The target was an HNH domain-containing protein from Methylomonas: MARARKSLVKPRLIAFNRQAGRCFYCEQPMWMNNLDEFASSHRLKPSQAMHLKCTGEHLQAHSEGGKADRTNIVAVCAYCNRLRHQRKEPPTPEDYKALVNRRLSQGKWYGLRL

We began with this minibinder: NDAEKAFKKVLEFAKEGKYSAKELVDFAVVLIMDVDYYYSPELQKKAEEFYEKYKGNNVKFIEEFYKEYQ

Folding the sequences together gives this model.
Amino acid sequence: MARARKSLVKPRLIAFNRQAGRCFYCEQPMWMNNLDEFASSHRLKPSQAMHLKCTGEHLQAHSEGGKADRTNIVAVCAYCNRLRHQRKEPPTPEDYKALVNRRLSQGKWYGLRL
Amino acid sequence: NDAEKAFKKVLEFAKEGKYSAKELVDFAVVLIMDVDYYYSPELQKKAEEFYEKYKGNNVKFIEEFYKEYQ
């Protein structure tokens, strides 16, 4: 199968650095390229650390009106990204951030708190 | 490169034989999300299809799924 999907590699790295390496939604640390060191420093199993892999998420730029959408990529951990897009109607990024933070405060988000 | 490091790590998880189908499918999806793809229910479904296609051979599942997205 030919690759038809847009690359997120460069915008994701820019967002990662802008966000000080923390997820846009849950604000927990993420890793880009050193799973074992990340897992060790956070006392996680490598399999647990997989869920904190930095990914890119395209915000729905139409809510911002008139801006170039290509610059609107945020860095999001794989857990938050997947769960947002498994929902029947994904909430807006703002609403999702509020949801995630509420769930974290209740101890109900993935089960990790770094 | 970083994608290859992640691929090798997920292969190690597959070889260990101690993760559930759901965990392995999740690892496979995360691996592709790192490279070039937005998450979508379609990506999730494709990973599940590949897992079933290569059921009983987790290493083959990961290798073929990663190859599909190269």

Every structure and every effect on binding described here was computed rather than measured.

The first mutant carried D34→Y, in the binder's second helix, where the aspartate formed salt bridges with the target's R12 and K53. Under this replacement, predicted affinity moved downward. No reliable pose emerged, so we could only infer that the lost charge or the bulky ring was responsible.

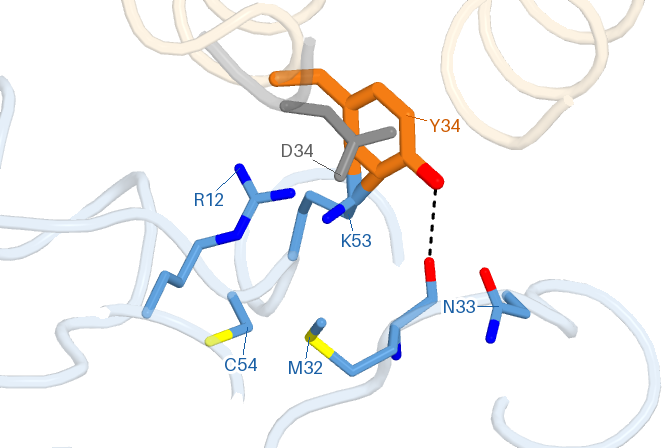
D34→Y is shown with the old side chain in gray, the new one in orange and target residues, including R12 and K53, in blue. Here and below, any dashes link polar atoms that lie close in one sampled model; the description keeps to bonds found in a majority of the models.

On the same helix, F27→L changed a ring that rested against the target's S47 and M50. Once leucine was in the sequence, computed affinity was lower. The mutant could not be placed with any certainty, but leucine may have been too small to cover that surface.

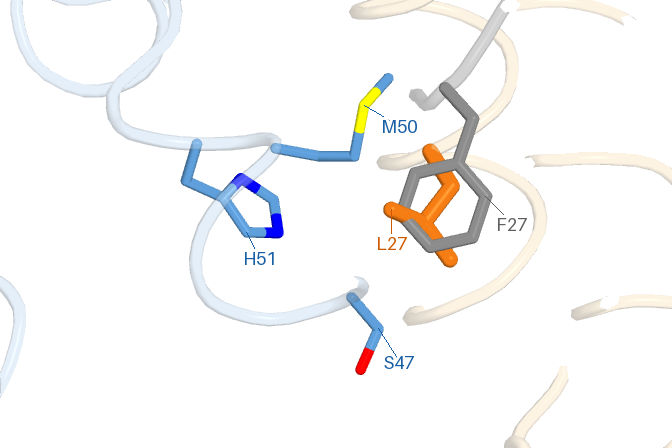
F27→L is shown beside target residues S47, M50 and H51.

The next mutant combined F27→K, M33→E and E68→I. F27 lay on the target's S47 and M50, M33 on its T55, N81 and R82, and E68, in the fourth helix, only grazed its M1. This binder was predicted to bind far less avidly than the parent sequence, our best design so far. Its binding geometry was uncertain. Putting charges at two packing positions was a plausible cause, though no single replacement could be blamed.

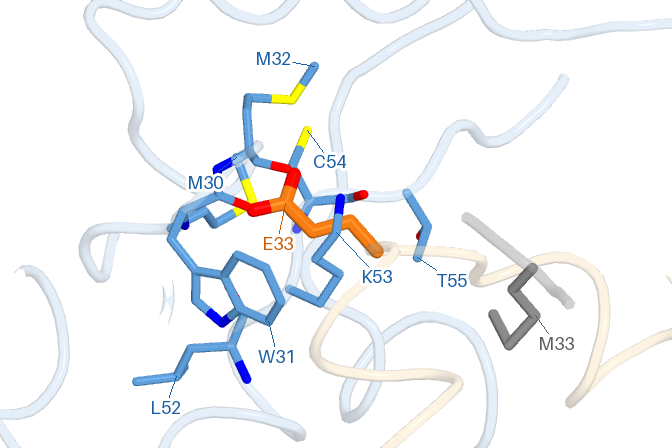
M33→E is laid onto the earlier design's pose, near target residues K53, C54 and T55.

In the loop after the binder's second helix, Y38→D replaced a tyrosine that leaned on the target's L8 and H58. The prediction: essentially no change in binding, so the parent sequence stayed. Aspartate merely brushed the target's G56, E57 and H58, while binder D2 gained a hydrogen bond to target N33. The ring appeared dispensable.

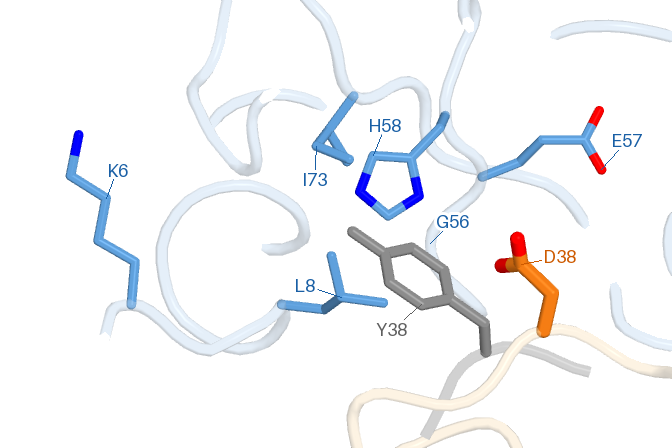
Y38→D is shown with target residues L8, G56, E57 and H58.

Now, when it came to D34→F, which again replaced the salt-bridge partner of the target's R12 and K53, modelled binding got worse. There was no dependable structure to inspect, but phenylalanine lacks tyrosine's hydroxyl, so that group was unlikely to explain the earlier loss.

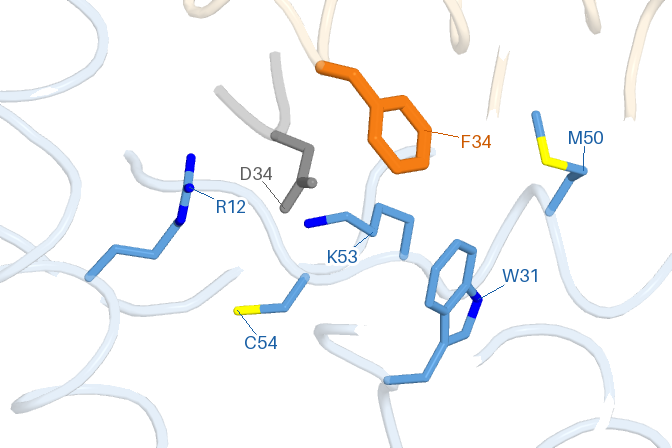
D34→F is shown among target residues R12, W31 and K53.

Y37→D altered a binder loop residue that hardly reached the target's R3. For this mutant, expected binding was on par with that of the parent sequence, which we kept. The aspartate settled against the target's L8 and R12 and formed a salt bridge with the latter. Those contacts did not explain why nothing was gained.

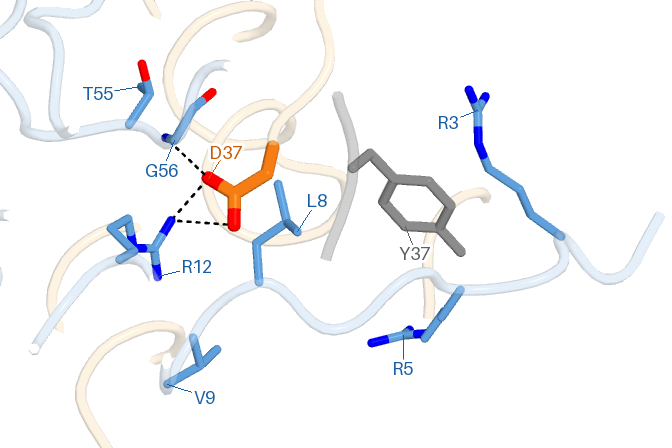
Y37→D is shown with target residues R3, L8 and R12.

Back in the second helix, V30→S replaced a valine nestled against the target's M50, K53 and A78. With serine there, predicted affinity moved downward, and no convincing pose was found. A small, polar side chain probably left this patch short of nonpolar contact.

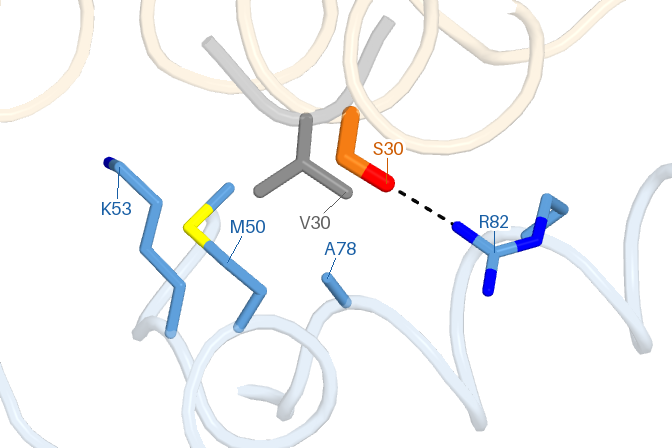
V30→S is shown facing target residues M50, K53 and A78.

Y38→E returned to the tyrosine lying against the target's L8 and H58. Once glutamate was in place, computed affinity was higher, and this mutant became the parent sequence. E38 kept the contact with L8 and made a hydrogen bond to H58. Being one carbon longer than aspartate, it probably reached partners that the shorter acid could only skim.

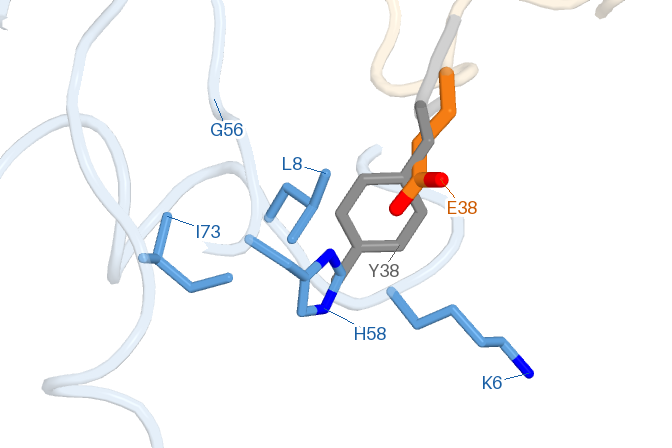
Y38→E is shown with target residues K6, L8 and H58.

D26→M, in the second helix, replaced an aspartate that lay against the target's R82 in a salt bridge. The binder with methionine was predicted to bind more avidly than the parent sequence, and the replacement was carried forward. M26 rested on the target's M50 and H51, and binder K22 no longer sat close to the like-charged R82. Added packing and reduced repulsion may have outweighed the lost ion pair.

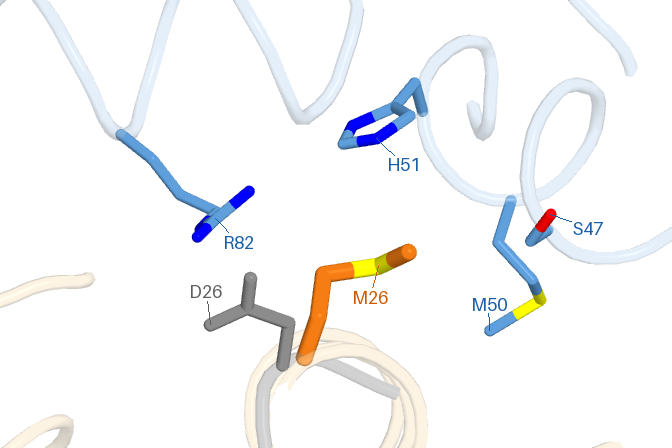
D26→M is shown beside target residues M50, H51 and R82.

Next came D34→S. The aspartate still paired with the target's R12 and K53, and now also made a backbone hydrogen bond to R12. The computed verdict: a better binder, and our new parent sequence. Serine gave up the salt bridges but kept the backbone bond. Binder M33 gained its own backbone bond to R12, and binder K5 met target N33. Since the charge proved expendable, size looked like the trouble with the aromatic replacements.

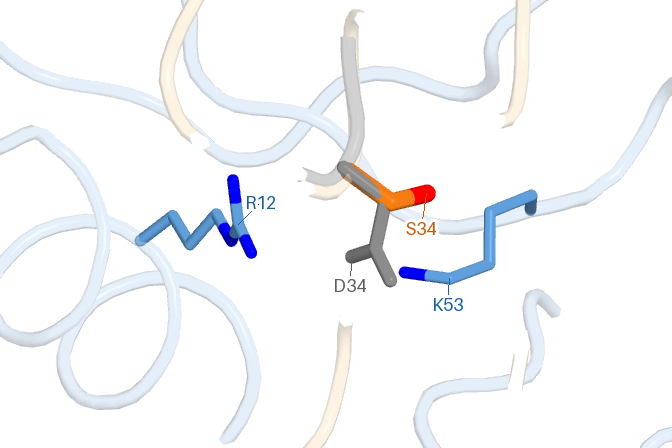
D34→S is shown with target residues R12 and K53.

Now, when it came to V30→Q, at the valine touching the target's M50, K53 and A78, predicted binding got much worse. The complex could not be modelled reliably. With both a short and a long polar side chain faring poorly, this site seemed to prefer a hydrophobic one.

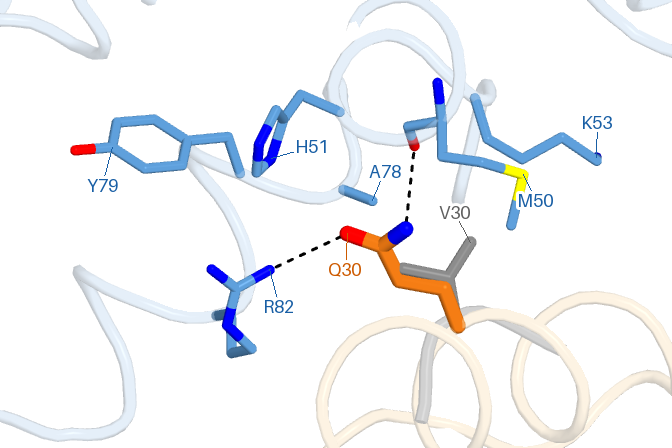
V30→Q is shown among target residues M50, K53, A78 and R82.

Another mutant combined D2→W, E38→F and Y69→V. In the parent sequence, D2 of the first helix formed salt bridges with the target's R12 and K53 and touched its M32, while E38 lay on its L8, and Y69 of the fourth helix on its M1. For this mutant, expected binding was far weaker than the parent's. W2 met target N33 and K53, F38 spread over target L8, G56, E57 and H58, and V69 had no lasting partner. Binder S34 also lost its backbone bond to R12. The lost polar interactions may have mattered more than the added packing, though the replacements could not be judged separately.

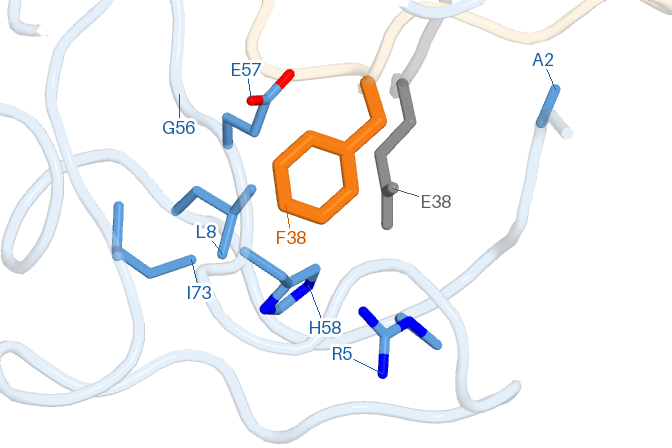
E38→F is shown with target residues L8, G56, E57 and H58.

S34→Y, D36→V and E38→Y then came together. S34 made its backbone bond to target R12, the loop residue D36 hydrogen-bonded to target S7 and the backbone of L8, and E38 touched that same leucine. Under these replacements, predicted affinity moved sharply downward, with no trustworthy pose. A ring at position 34 was again a suspect, but the loop changes might also have contributed.

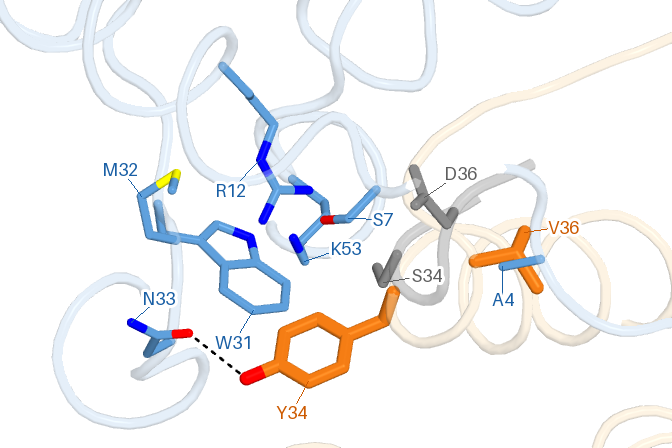
D36→V and S34→Y are shown near target residues S7, R12, W31 and K53.

S34→M changed only the serine whose backbone bonded to the target's R12. Once methionine was in the sequence, computed affinity was far lower. It lay against the target's W31 and K53, but the backbone bonds from binder positions 33 and 34 to R12 were gone. A large side chain probably kept this end of the helix from seating against the arginine.

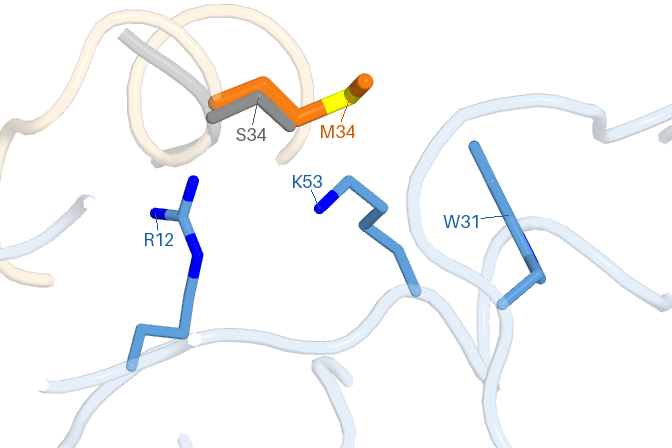
S34→M is shown with target residues R12, W31 and K53.

The following mutant carried M26→Y, S40→I and P41→N. M26 rested on the target's M50 and H51, the loop residue S40 had no persistent contact, and P41, in the third helix, grazed target H85. This binder was predicted to bind much less avidly than the parent sequence. Y26 hydrogen-bonded to H51 and touched target R82, while I40 and N41 remained peripheral. Binder M33 lost its backbone bond to target R12, and binder Y39 its contact with target Q86. The interface may have shifted, through either the larger ring or the altered start of the third helix.

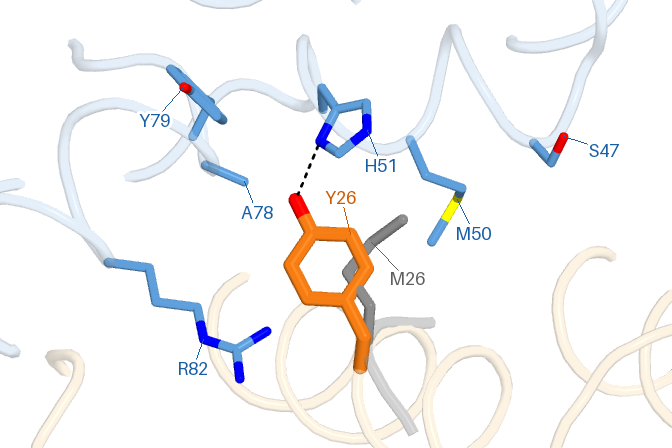
M26→Y is shown beside target residues M50, H51 and R82.

Then came A6→L, V30→I and D36→G. A6, in the first helix, had no stable contact with the target, V30 lay on its M50, K53 and A78, and binder D36 bonded to its S7 and L8. The prediction: a better binder, so all three were kept. L6 reached target W31 and M50, I30 retained valine's partners, and G36 made a backbone-to-backbone hydrogen bond with target L8. Extra hydrophobic surface and a more pliable loop could both have helped, but neither was tested alone.

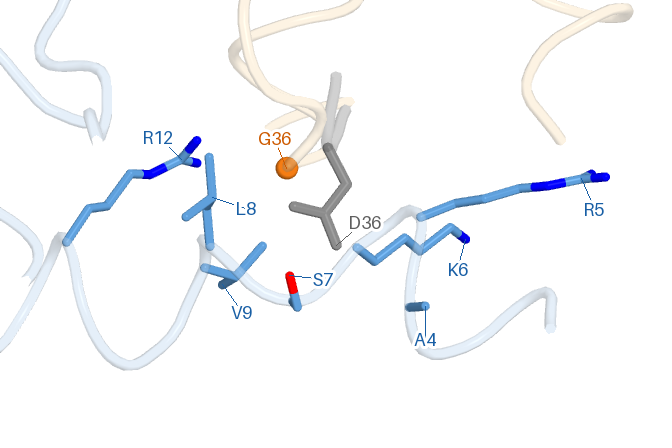
D36→G is shown with target residues S7, L8 and R12.

That mutant was the best overall, with predicted binding far stronger than at the start. It carried A6→L, D26→M, V30→I, D34→S, D36→G and Y38→E: NDAEKLFKKVLEFAKEGKYSAKELVMFAVILIMSVGYEYSPELQKKAEEFYEKYKGNNVKFIEEFYKEYQ

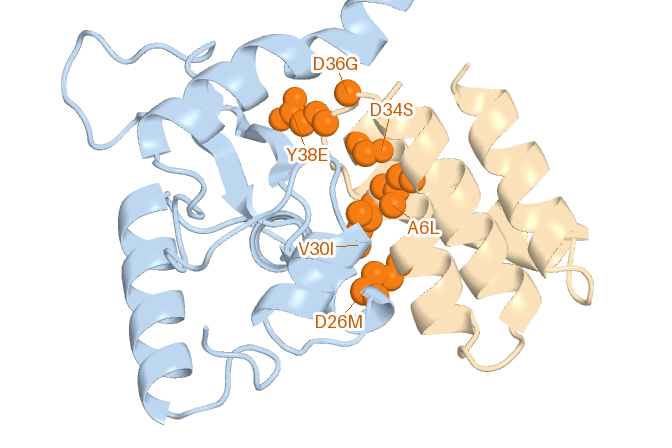
The whole final complex shows the target in pale blue, the binder in pale orange and the side chains that differ from the start as orange spheres.

So what did this target want? The predictions favored a hydrophobic binder face around the target's M50 and H51, with methionine at 26, phenylalanine at 27 and valine or isoleucine at 30, joined in the best design by L6 and F13. Binder M33 and Y39 extended the packing toward target N81 and H85, and binder K9 paired with target D36, though none of these was varied alone.

Near the target's R12 and L8, the predictions favored backbone hydrogen bonds and small binder residues: serine at 34 and, less certainly, glycine at 36. At 38 they preferred glutamate, long enough to reach target H58. They argued against bulk at 34, polar side chains at 30 and giving up the ring at 27, and a salt bridge alone was no guarantee of better predicted binding.